The target was a DUF6894 domain-containing protein from Bradyrhizobium, possibly a single domain of it.

Target sequence: MNRYFFDIQSGRDFFADEEGLPLPNLKAAEVKAMQTLTGIAKESVFQSKRPDLAVEVRSSTEQLFCVSIVHRNSSTTH

Starting antibody Fv, numbered sequentially along each chain: VH: QVQLVQSGAEVKKPGSSVKVSCKASGYTFGKRSRSWVRQAPGQGLEYLGIIYIRLRTTNYNEKFKGRVTITADKSTSTAYMELSSLRSEDTAVYYCARNLRSSSSDSYGFDVWGQGTMVTVSS VL: DVVMTQSPLSLPVTLGQPASISCRSSQSLVDDDGNTYLYWFQQRPGQSPRRLIYEASNRASGVPDRFSGSGSGTDFTLKISRVEAEDVGVYYCMQQLVEVGTFGQGTKLEIK

Structure prediction before any mutation:
Amino acid sequence: MNRYFFDIQSGRDFFADEEGLPLPNLKAAEVKAMQTLTGIAKESVFQSKRPDLAVEVRSSTEQLFCVSIVHRNSSTTH
Amino acid sequence: QVQLVQSGAEVKKPGSSVKVSCKASGYTFGKRSRSWVRQAPGQGLEYLGIIYIRLRTTNYNEKFKGRVTITADKSTSTAYMELSSLRSEDTAVYYCARNLRSSSSDSYGFDVWGQGTMVTVSS
Amino acid sequence: DVVMTQSPLSLPVTLGQPASISCRSSQSLVDDDGNTYLYWFQQRPGQSPRRLIYEASNRASGVPDRFSGSGSGTDFTLKISRVEAEDVGVYYCMQQLVEVGTFGQGTKLEIK
Repeated sequence: MNRYFFDIQSGRDFFADEEGLPLPNLKAAEVKAMQTLTGIAKESVFQSKRPDLAVEVRSSTEQLFCVSIVHRNSSTTH
Repeated sequence: QVQLVQSGAEVKKPGSSVKVSCKASGYTFGKRSRSWVRQAPGQGLEYLGIIYIRLRTTNYNEKFKGRVTITADKSTSTAYMELSSLRSEDTAVYYCARNLRSSSSDSYGFDVWGQGTMVTVSS
Repeated sequence: DVVMTQSPLSLPVTLGQPASISCRSSQSLVDDDGNTYLYWFQQRPGQSPRRLIYEASNRASGVPDRFSGSGSGTDFTLKISRVEAEDVGVYYCMQQLVEVGTFGQGTKLEIK
């Protein structure tokens, strides 16, 4: 059991999580990060927006991982 | 200053539902969770559930799971608690609260509670 | 479920004397990083509760120096060094190690 903090980057906007969420383990934190990321992404599409999104997950002592959505133009040299 | 202002007292019949509002002012609404706690007359505090607004995550006391729904409306800075299938034992004062962890950058590190909403369930 | 047990449930105290309230949890309130999720609240008659102590031992802003918290793991204590008339009310411990917190039964402090 630990408390995990979910910082959100949406385009140029950054929202620090000062409270955190108590979860049983890192796997639960990974699931929550993905749920949060996809929820924000879905809301953005309904608003006709496509910001780059990231959820950075910390414990009280360290940064743990980041999950992100990055929009790429379909035009590539390959 | 940070405030949580709740809706007024309600009298309800058994089997009906009640929806209590909790409006926040004096800070960014989605930054903190909102907890709901009740207190039956002459009894102790009982935790109902919590919403982590930015994370869109709710957790309920298993005793009330299925009867309690906690929501938030960012456009009005208001959290809501709805309790369905009311019984006489649901008669209580219902509080909303914001749990605040102390930080060096926040001189307002007080736990903030609403004023309470009396809900009376009687035939 | 984490069960919180307070003792005593009724605490008559003479003005100016110390008071001590015990809280025991059914499991450790320490997380994997060593943080403790134990809180103390005061509810004066006719008022909403207010937080006194966070994370077992830290006094919340605006709380008088006469209040202190101690303990770790499963056993916690709230102390009032010199009870004043305004301290009358009910005191609750609460855990928030799990997603939904739980309160102790409350300790009613009265002036005798």

Structures and outcomes alike came from computational prediction, and nothing was measured in a laboratory.

## Mutant 1: H:Arg101

Changing arginine 101 to serine in CDR-H3 of the heavy chain (H:) was predicted to be beneficial. H:Arg101 had held its positive charge close to target Arg3, whereas serine only grazed target Glu18. H:Tyr108 also came to rest against target Glu19. Relief of charge repulsion probably explained the gain, and this mutant became the working design.

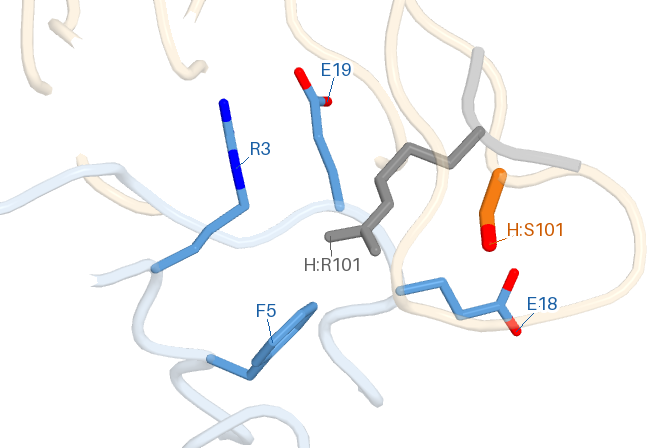
H:Arg101 to serine beside target Arg3, Phe5, Glu18 and Glu19, with the old side chain gray, the new one orange and target residues blue. Each close-up shows one of several predicted models, with close polar atoms joined by dashes; a bond that most other predictions lack is treated as absent in the text.

## Mutant 2: H:Arg34

With arginine 34 to isoleucine in CDR-H1, the modelled interface improved. Neither side chain made a lasting target contact, so the effect was probably indirect. In CDR-H3, H:Ser101 now packed against target Glu18, and H:Ser102 formed a backbone-to-backbone hydrogen bond with it. The mutation was kept.

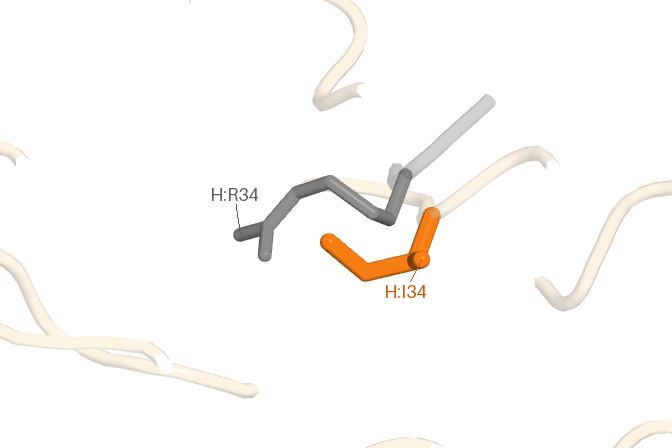
H:Arg34 to isoleucine, with no target residue near enough to draw.

## Mutant 3: L:Val98

Valine 98 to threonine, in CDR-L3 of the light chain (L:), was expected to enhance affinity. These similarly shaped residues both merely brushed target Met1 and Pro22. Elsewhere, H:Thr57 gained packing with target Gln35, while H:Arg56 left target Gly39 and L:Glu99 left target Pro22. The contacts did not clearly explain the benefit. Threonine was carried forward.

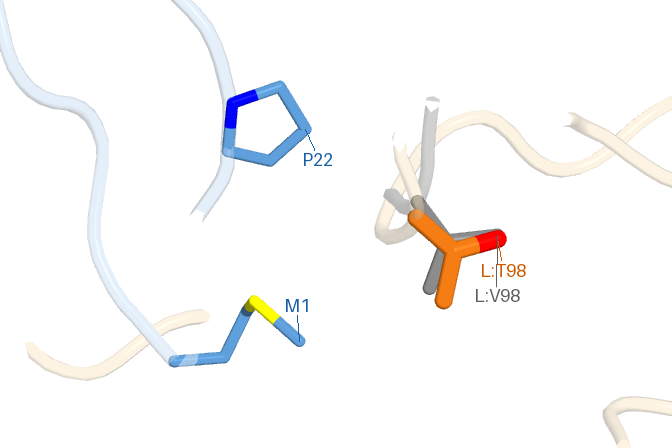
L:Val98 to threonine near target Met1 and Pro22.

## Mutant 4: H:Arg32

Predicted affinity was far lower with arginine 32 to tyrosine in CDR-H1. In the working design, arginine only skimmed target Glu19, and tyrosine did no more with target Glu18 and Glu19. H:Arg54 moved from target Phe15 to a salt bridge with target Asp17 and a hydrogen bond to the backbone of target Phe6. The faint local contacts left so large a penalty unexplained, and arginine stayed.

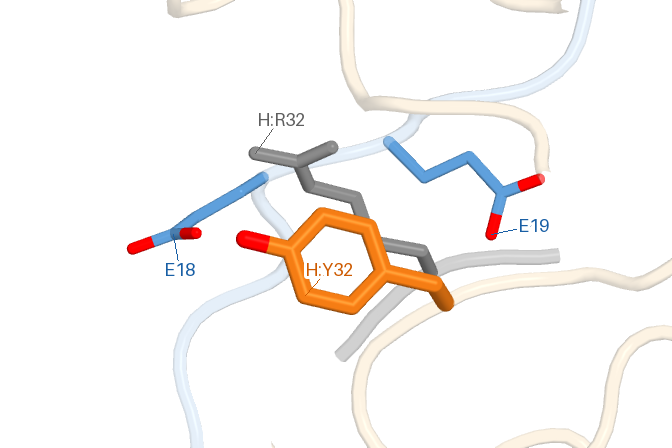
H:Arg32 to tyrosine beside target Glu18 and Glu19.

## Mutant 5: H:Arg56

Arginine 56 to leucine in CDR-H2 was predicted to be deleterious. H:Arg56 had lain against target Ile40 and formed a salt bridge with target Glu43, both helical residues. Leucine packed against target Gly39 and Ile40 but had no charge to offer the glutamate. Nonpolar contact apparently could not replace the ion pair, and the mutation was dropped.

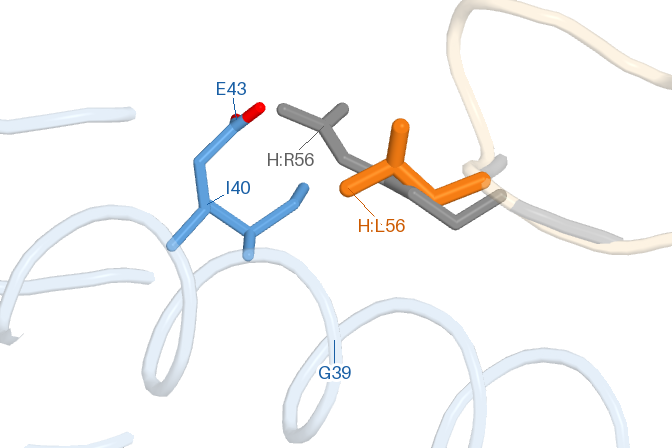
H:Arg56 to leucine with target Gly39, Ile40 and Glu43.

## Mutant 6: H:Lys31

On changing lysine 31 to tyrosine in CDR-H1, the modelled interface deteriorated. Lysine had lightly touched target Glu18 and Glu19, and tyrosine grazed only the latter. L:Tyr37 lost its hydrogen bond to target Arg3 and H:Thr57 left target Gln35, although CDR-L1 gained contacts with target Asn2 and Ser59. A positive charge may have suited the acidic loop even without close contact. Lysine was retained.

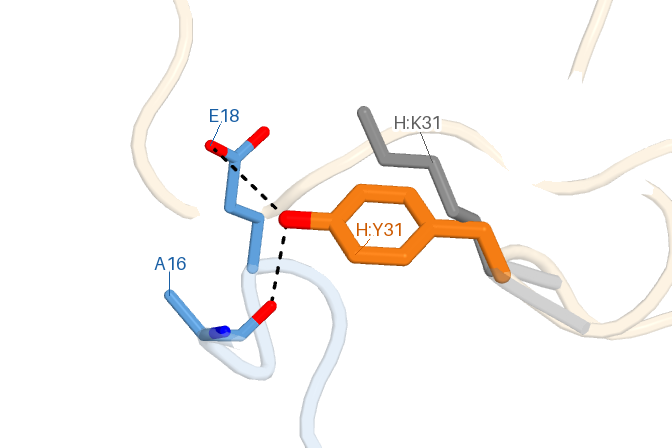
H:Lys31 to tyrosine near target Ala16 and Glu18.

## Mutant 7: H:Arg32

Arginine 32 to lysine in CDR-H1 was expected to reduce affinity. Both residues scarcely reached target Glu19. H:Arg54 again swung from target Phe15 to Asp17, and H:Leu55 lost its backbone hydrogen bond to target Thr36. Lysine cost less than tyrosine had, suggesting that positive charge helped but that arginine's particular shape also mattered. The working design was unchanged.

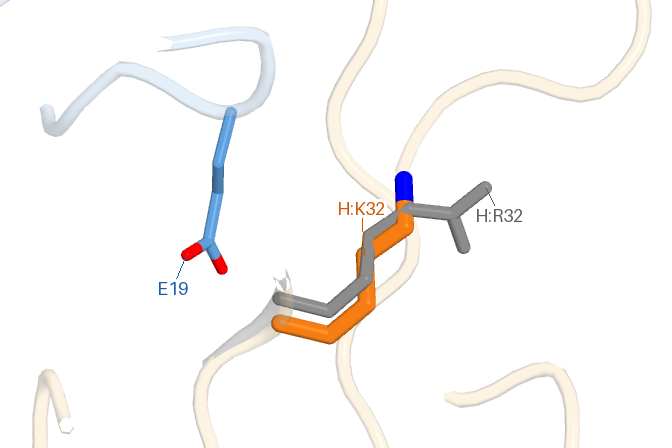
H:Arg32 to lysine beside target Glu19.

## Mutant 8: H:Tyr52

Tyrosine 52 to phenylalanine in CDR-H2 was predicted to be strongly deleterious. Tyrosine had rested on target Leu21, but the mutant docked differently, with phenylalanine against target Gln9, Arg12 and Phe14. Since only a hydroxyl had been removed, that group may have helped to specify the original orientation. Tyrosine was kept.

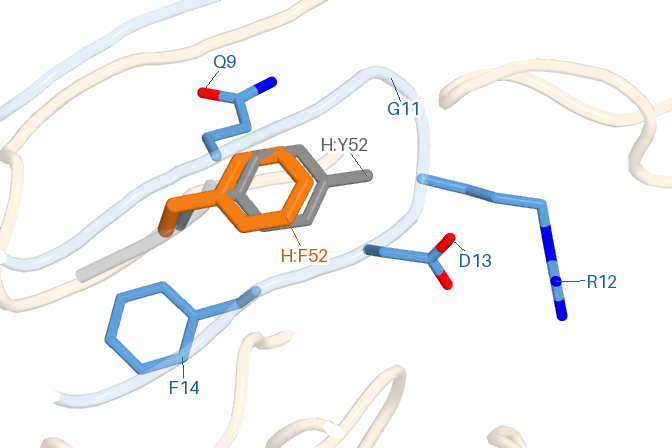
H:Tyr52 to phenylalanine, with the old binder overlaid on the new pose, near target Gln9, Arg12 and Phe14.

## Mutant 9: L:Tyr37

Tyrosine 37 to aspartate in CDR-L1 gave much lower predicted affinity. Tyrosine had both packed against and hydrogen-bonded to target Arg3. Aspartate, despite its complementary charge, made no stable contact, probably because it was too short. Binder contacts with target Met1, Gln35 and Thr36 were also lost, though CDR-H2 gained packing with target Glu19 and Leu21. The mutant was set aside.

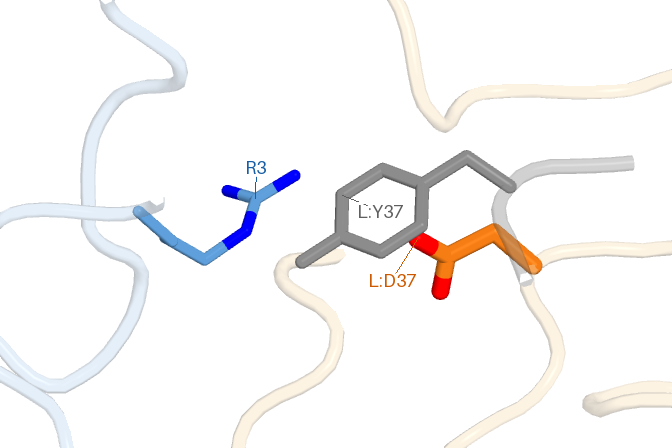
L:Tyr37 to aspartate beside target Arg3.

## Mutant 10: H:Asn99, H:Leu100 and H:Ser107

Asparagine 99 to glycine, leucine 100 to tryptophan and serine 107 to aspartate, all in CDR-H3, were together expected to enhance affinity. Whereas leucine had made no lasting contact, H:Trp100 lay against target Arg3 and Glu19 and hydrogen-bonded to the latter through its own backbone. H:Gly99 only brushed target Glu19, as asparagine had, and neither H:Ser107 nor H:Asp107 engaged the target.

H:Tyr52, H:Arg56 and L:Asp31 gained packing with target Glu19, Glu43 and Met1, respectively, while H:Tyr108 left target Arg3. The broad indole ring offered a plausible explanation, but no mutation was tested alone, so the credit belonged to the set. All three entered the working design.

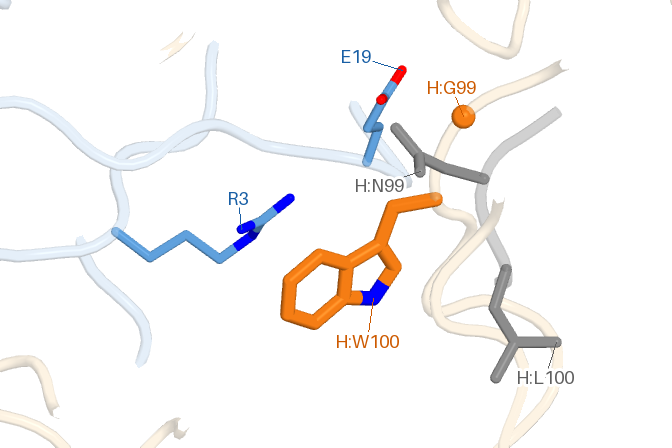
H:Leu100 to tryptophan and H:Asn99 to glycine, with target Arg3 and Glu19.

## Mutant 11: L:Leu97

Leucine 97 to methionine in CDR-L3 was predicted to be neutral. Either residue packed against target Met1, although H:Thr57 lost touch with target Gln35 in the mutant. The site seemed to accept both of these similarly sized hydrophobic side chains, and leucine remained.

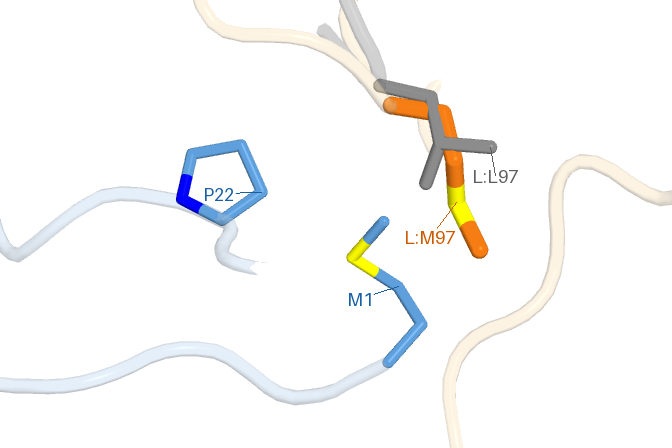
L:Leu97 to methionine near target Met1 and Pro22.

## Mutant 12: H:Leu55, H:Thr57 and H:Thr58

With leucine 55 to arginine, threonine 57 to arginine and threonine 58 to isoleucine in CDR-H2, the modelled interface deteriorated sharply. H:Leu55 had contacted target Phe6 and Thr36, and H:Thr57 target Lys32 and Gln35. In a shifted pose, H:Arg55 formed salt bridges with target Asp17 and Glu19, and both new arginines leaned on target Leu21. H:Ile58, like the threonine before it, had no steady partner.

H:Arg56 lost its hold on target Ile40 and Glu43. The new salt bridges apparently did not repay the loss of the helix contacts, though no single mutation could be blamed. None was kept.

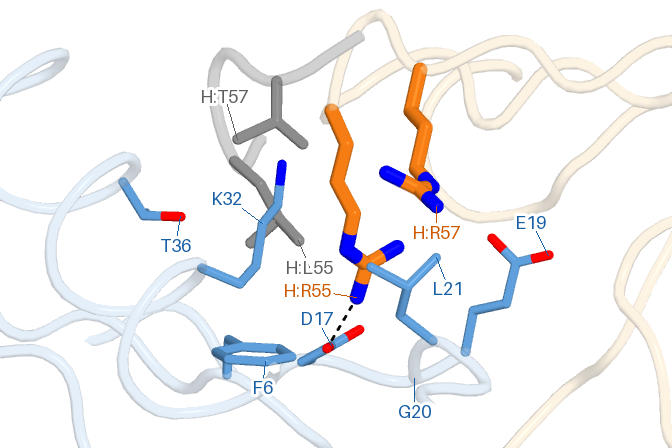
H:Leu55 and H:Thr57 to arginine, with target Phe6, Asp17, Glu19, Leu21, Lys32 and Thr36.

## Mutant 13: H:Arg54

Predicted affinity was lower for arginine 54 to lysine in CDR-H2. In the working design, arginine by now lay against target Asp17, whereas lysine settled on target Phe15. Because charge was conserved, arginine's reach or flat guanidinium group probably made the difference. Arginine was retained.

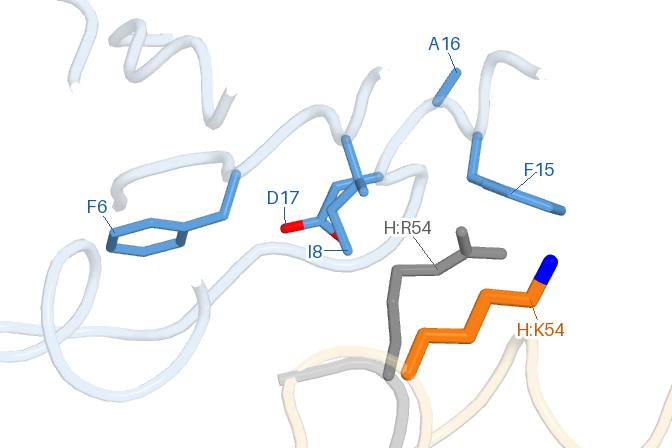
H:Arg54 to lysine among target Phe6, Ile8, Phe15, Ala16 and Asp17.

## Mutant 14: L:Tyr37

Tyrosine 37 to arginine in CDR-L1 was expected to reduce affinity. Tyrosine had by this stage rested on target Pro22, and its replacement brought a positive charge close to target Arg3. New light-chain packing with target Met1, Asn2 and Pro22 did not offset the likely repulsion. As aspartate had also fared poorly, the site appeared to prefer an uncharged aromatic residue, and tyrosine stayed.

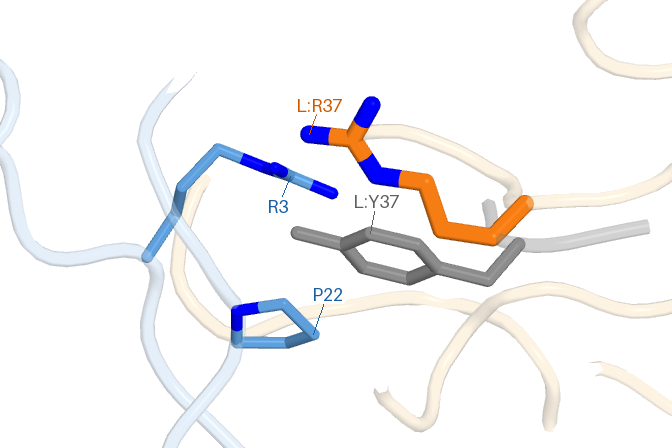
L:Tyr37 to arginine near target Arg3 and Pro22.

## Mutant 15: H:Leu55

Leucine 55 to phenylalanine in CDR-H2 was predicted to be highly deleterious. The ring still met target Phe6 and added target Asp17, but the packing and backbone hydrogen bond with target Thr36 disappeared. Despite some new contacts elsewhere, H:Arg56 lost packing with target Ile40 and Glu43, and H:Thr57 with target Lys32. The bulkier residue may have pried the loop from the helix, and it was not adopted.

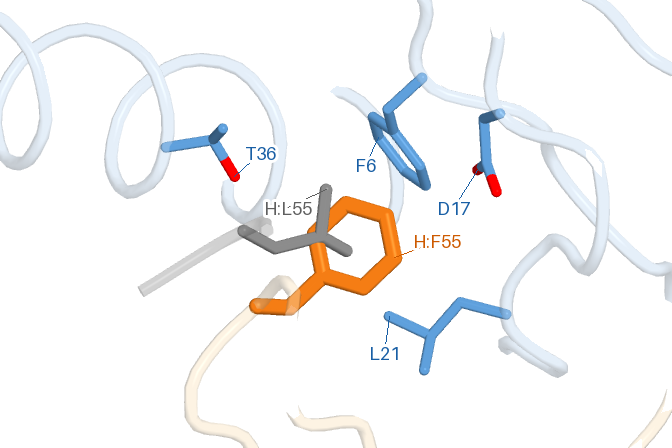
H:Leu55 to phenylalanine with target Phe6, Asp17, Leu21 and Thr36.

## Mutant 16: H:Tyr52

After the change of tyrosine 52 to isoleucine in CDR-H2, predicted affinity was far lower. Tyrosine had spanned target Glu19 and Leu21, while isoleucine reached only the leucine. H:Ser33 and H:Trp100 also lost their hydrogen bonds to target Glu19. Taken with the phenylalanine mutant, this suggested that the whole phenol group mattered. Tyrosine remained.

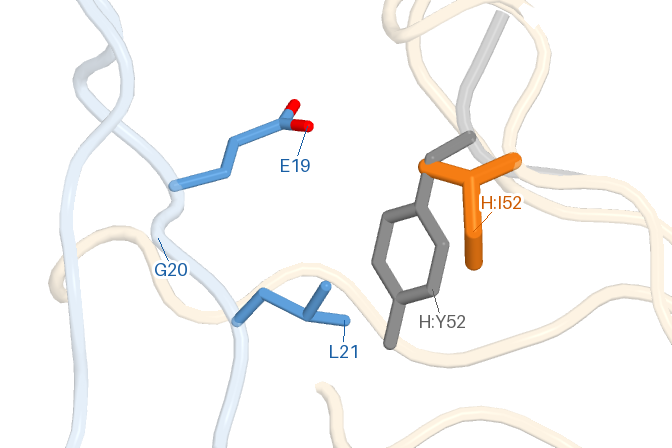
H:Tyr52 to isoleucine beside target Glu19, Gly20 and Leu21.

## What the predictions favored

Mutant 10 ranked highest, with a confidently modelled interface far better than that of the start. It carried H:Ile34, H:Gly99, H:Trp100, H:Ser101, H:Asp107 and L:Thr98.

Final sequence: VH: QVQLVQSGAEVKKPGSSVKVSCKASGYTFGKRSISWVRQAPGQGLEYLGIIYIRLRTTNYNEKFKGRVTITADKSTSTAYMELSSLRSEDTAVYYCARGWSSSSSDDYGFDVWGQGTMVTVSS VL: DVVMTQSPLSLPVTLGQPASISCRSSQSLVDDDGNTYLYWFQQRPGQSPRRLIYEASNRASGVPDRFSGSGSGTDFTLKISRVEAEDVGVYYCMQQLTEVGTFGQGTKLEIK

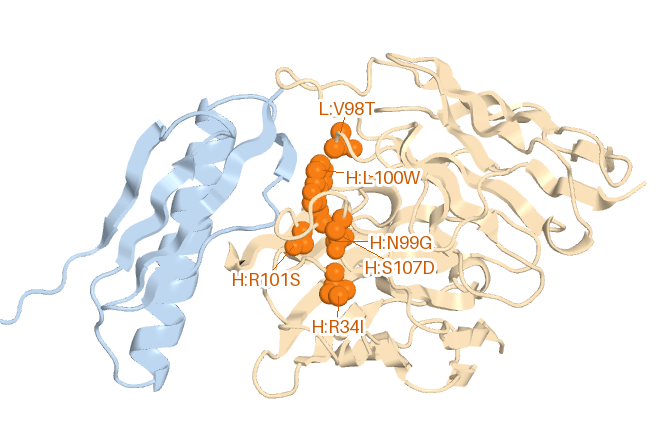
The final complex, with the target pale blue, the binder pale orange and side chains differing from the start as orange spheres.

The predictions favored a binder that surrounded the target's acidic loop. H:Ser33, H:Tyr52 and H:Trp100 converged on target Glu19, H:Ser102 bonded to the backbone of target Glu18, and H:Arg54 lay against target Asp17. Nearby, H:Lys31, H:Arg32 and H:Ile34 were preferred despite little or no direct contact.

Along the target helix, the models favored a medium-sized aliphatic residue, H:Leu55, bridging target Thr36 and the strand residue Phe6, and a long cation, H:Arg56, paired with target Glu43. H:Thr57 sat against target Lys32 and Gln35. The light chain supplied aromatic L:Tyr37 at target Pro22, acidic L:Glu99 at target Lys32, and hydrophobic L:Leu97, or equally methionine, at target Met1.

The predictions disfavored positive charge beside target Arg3, lysine in place of H:Arg32 or H:Arg54, a charged residue in place of L:Tyr37, extra bulk at H:Leu55, and purely nonpolar substitutes for H:Tyr52.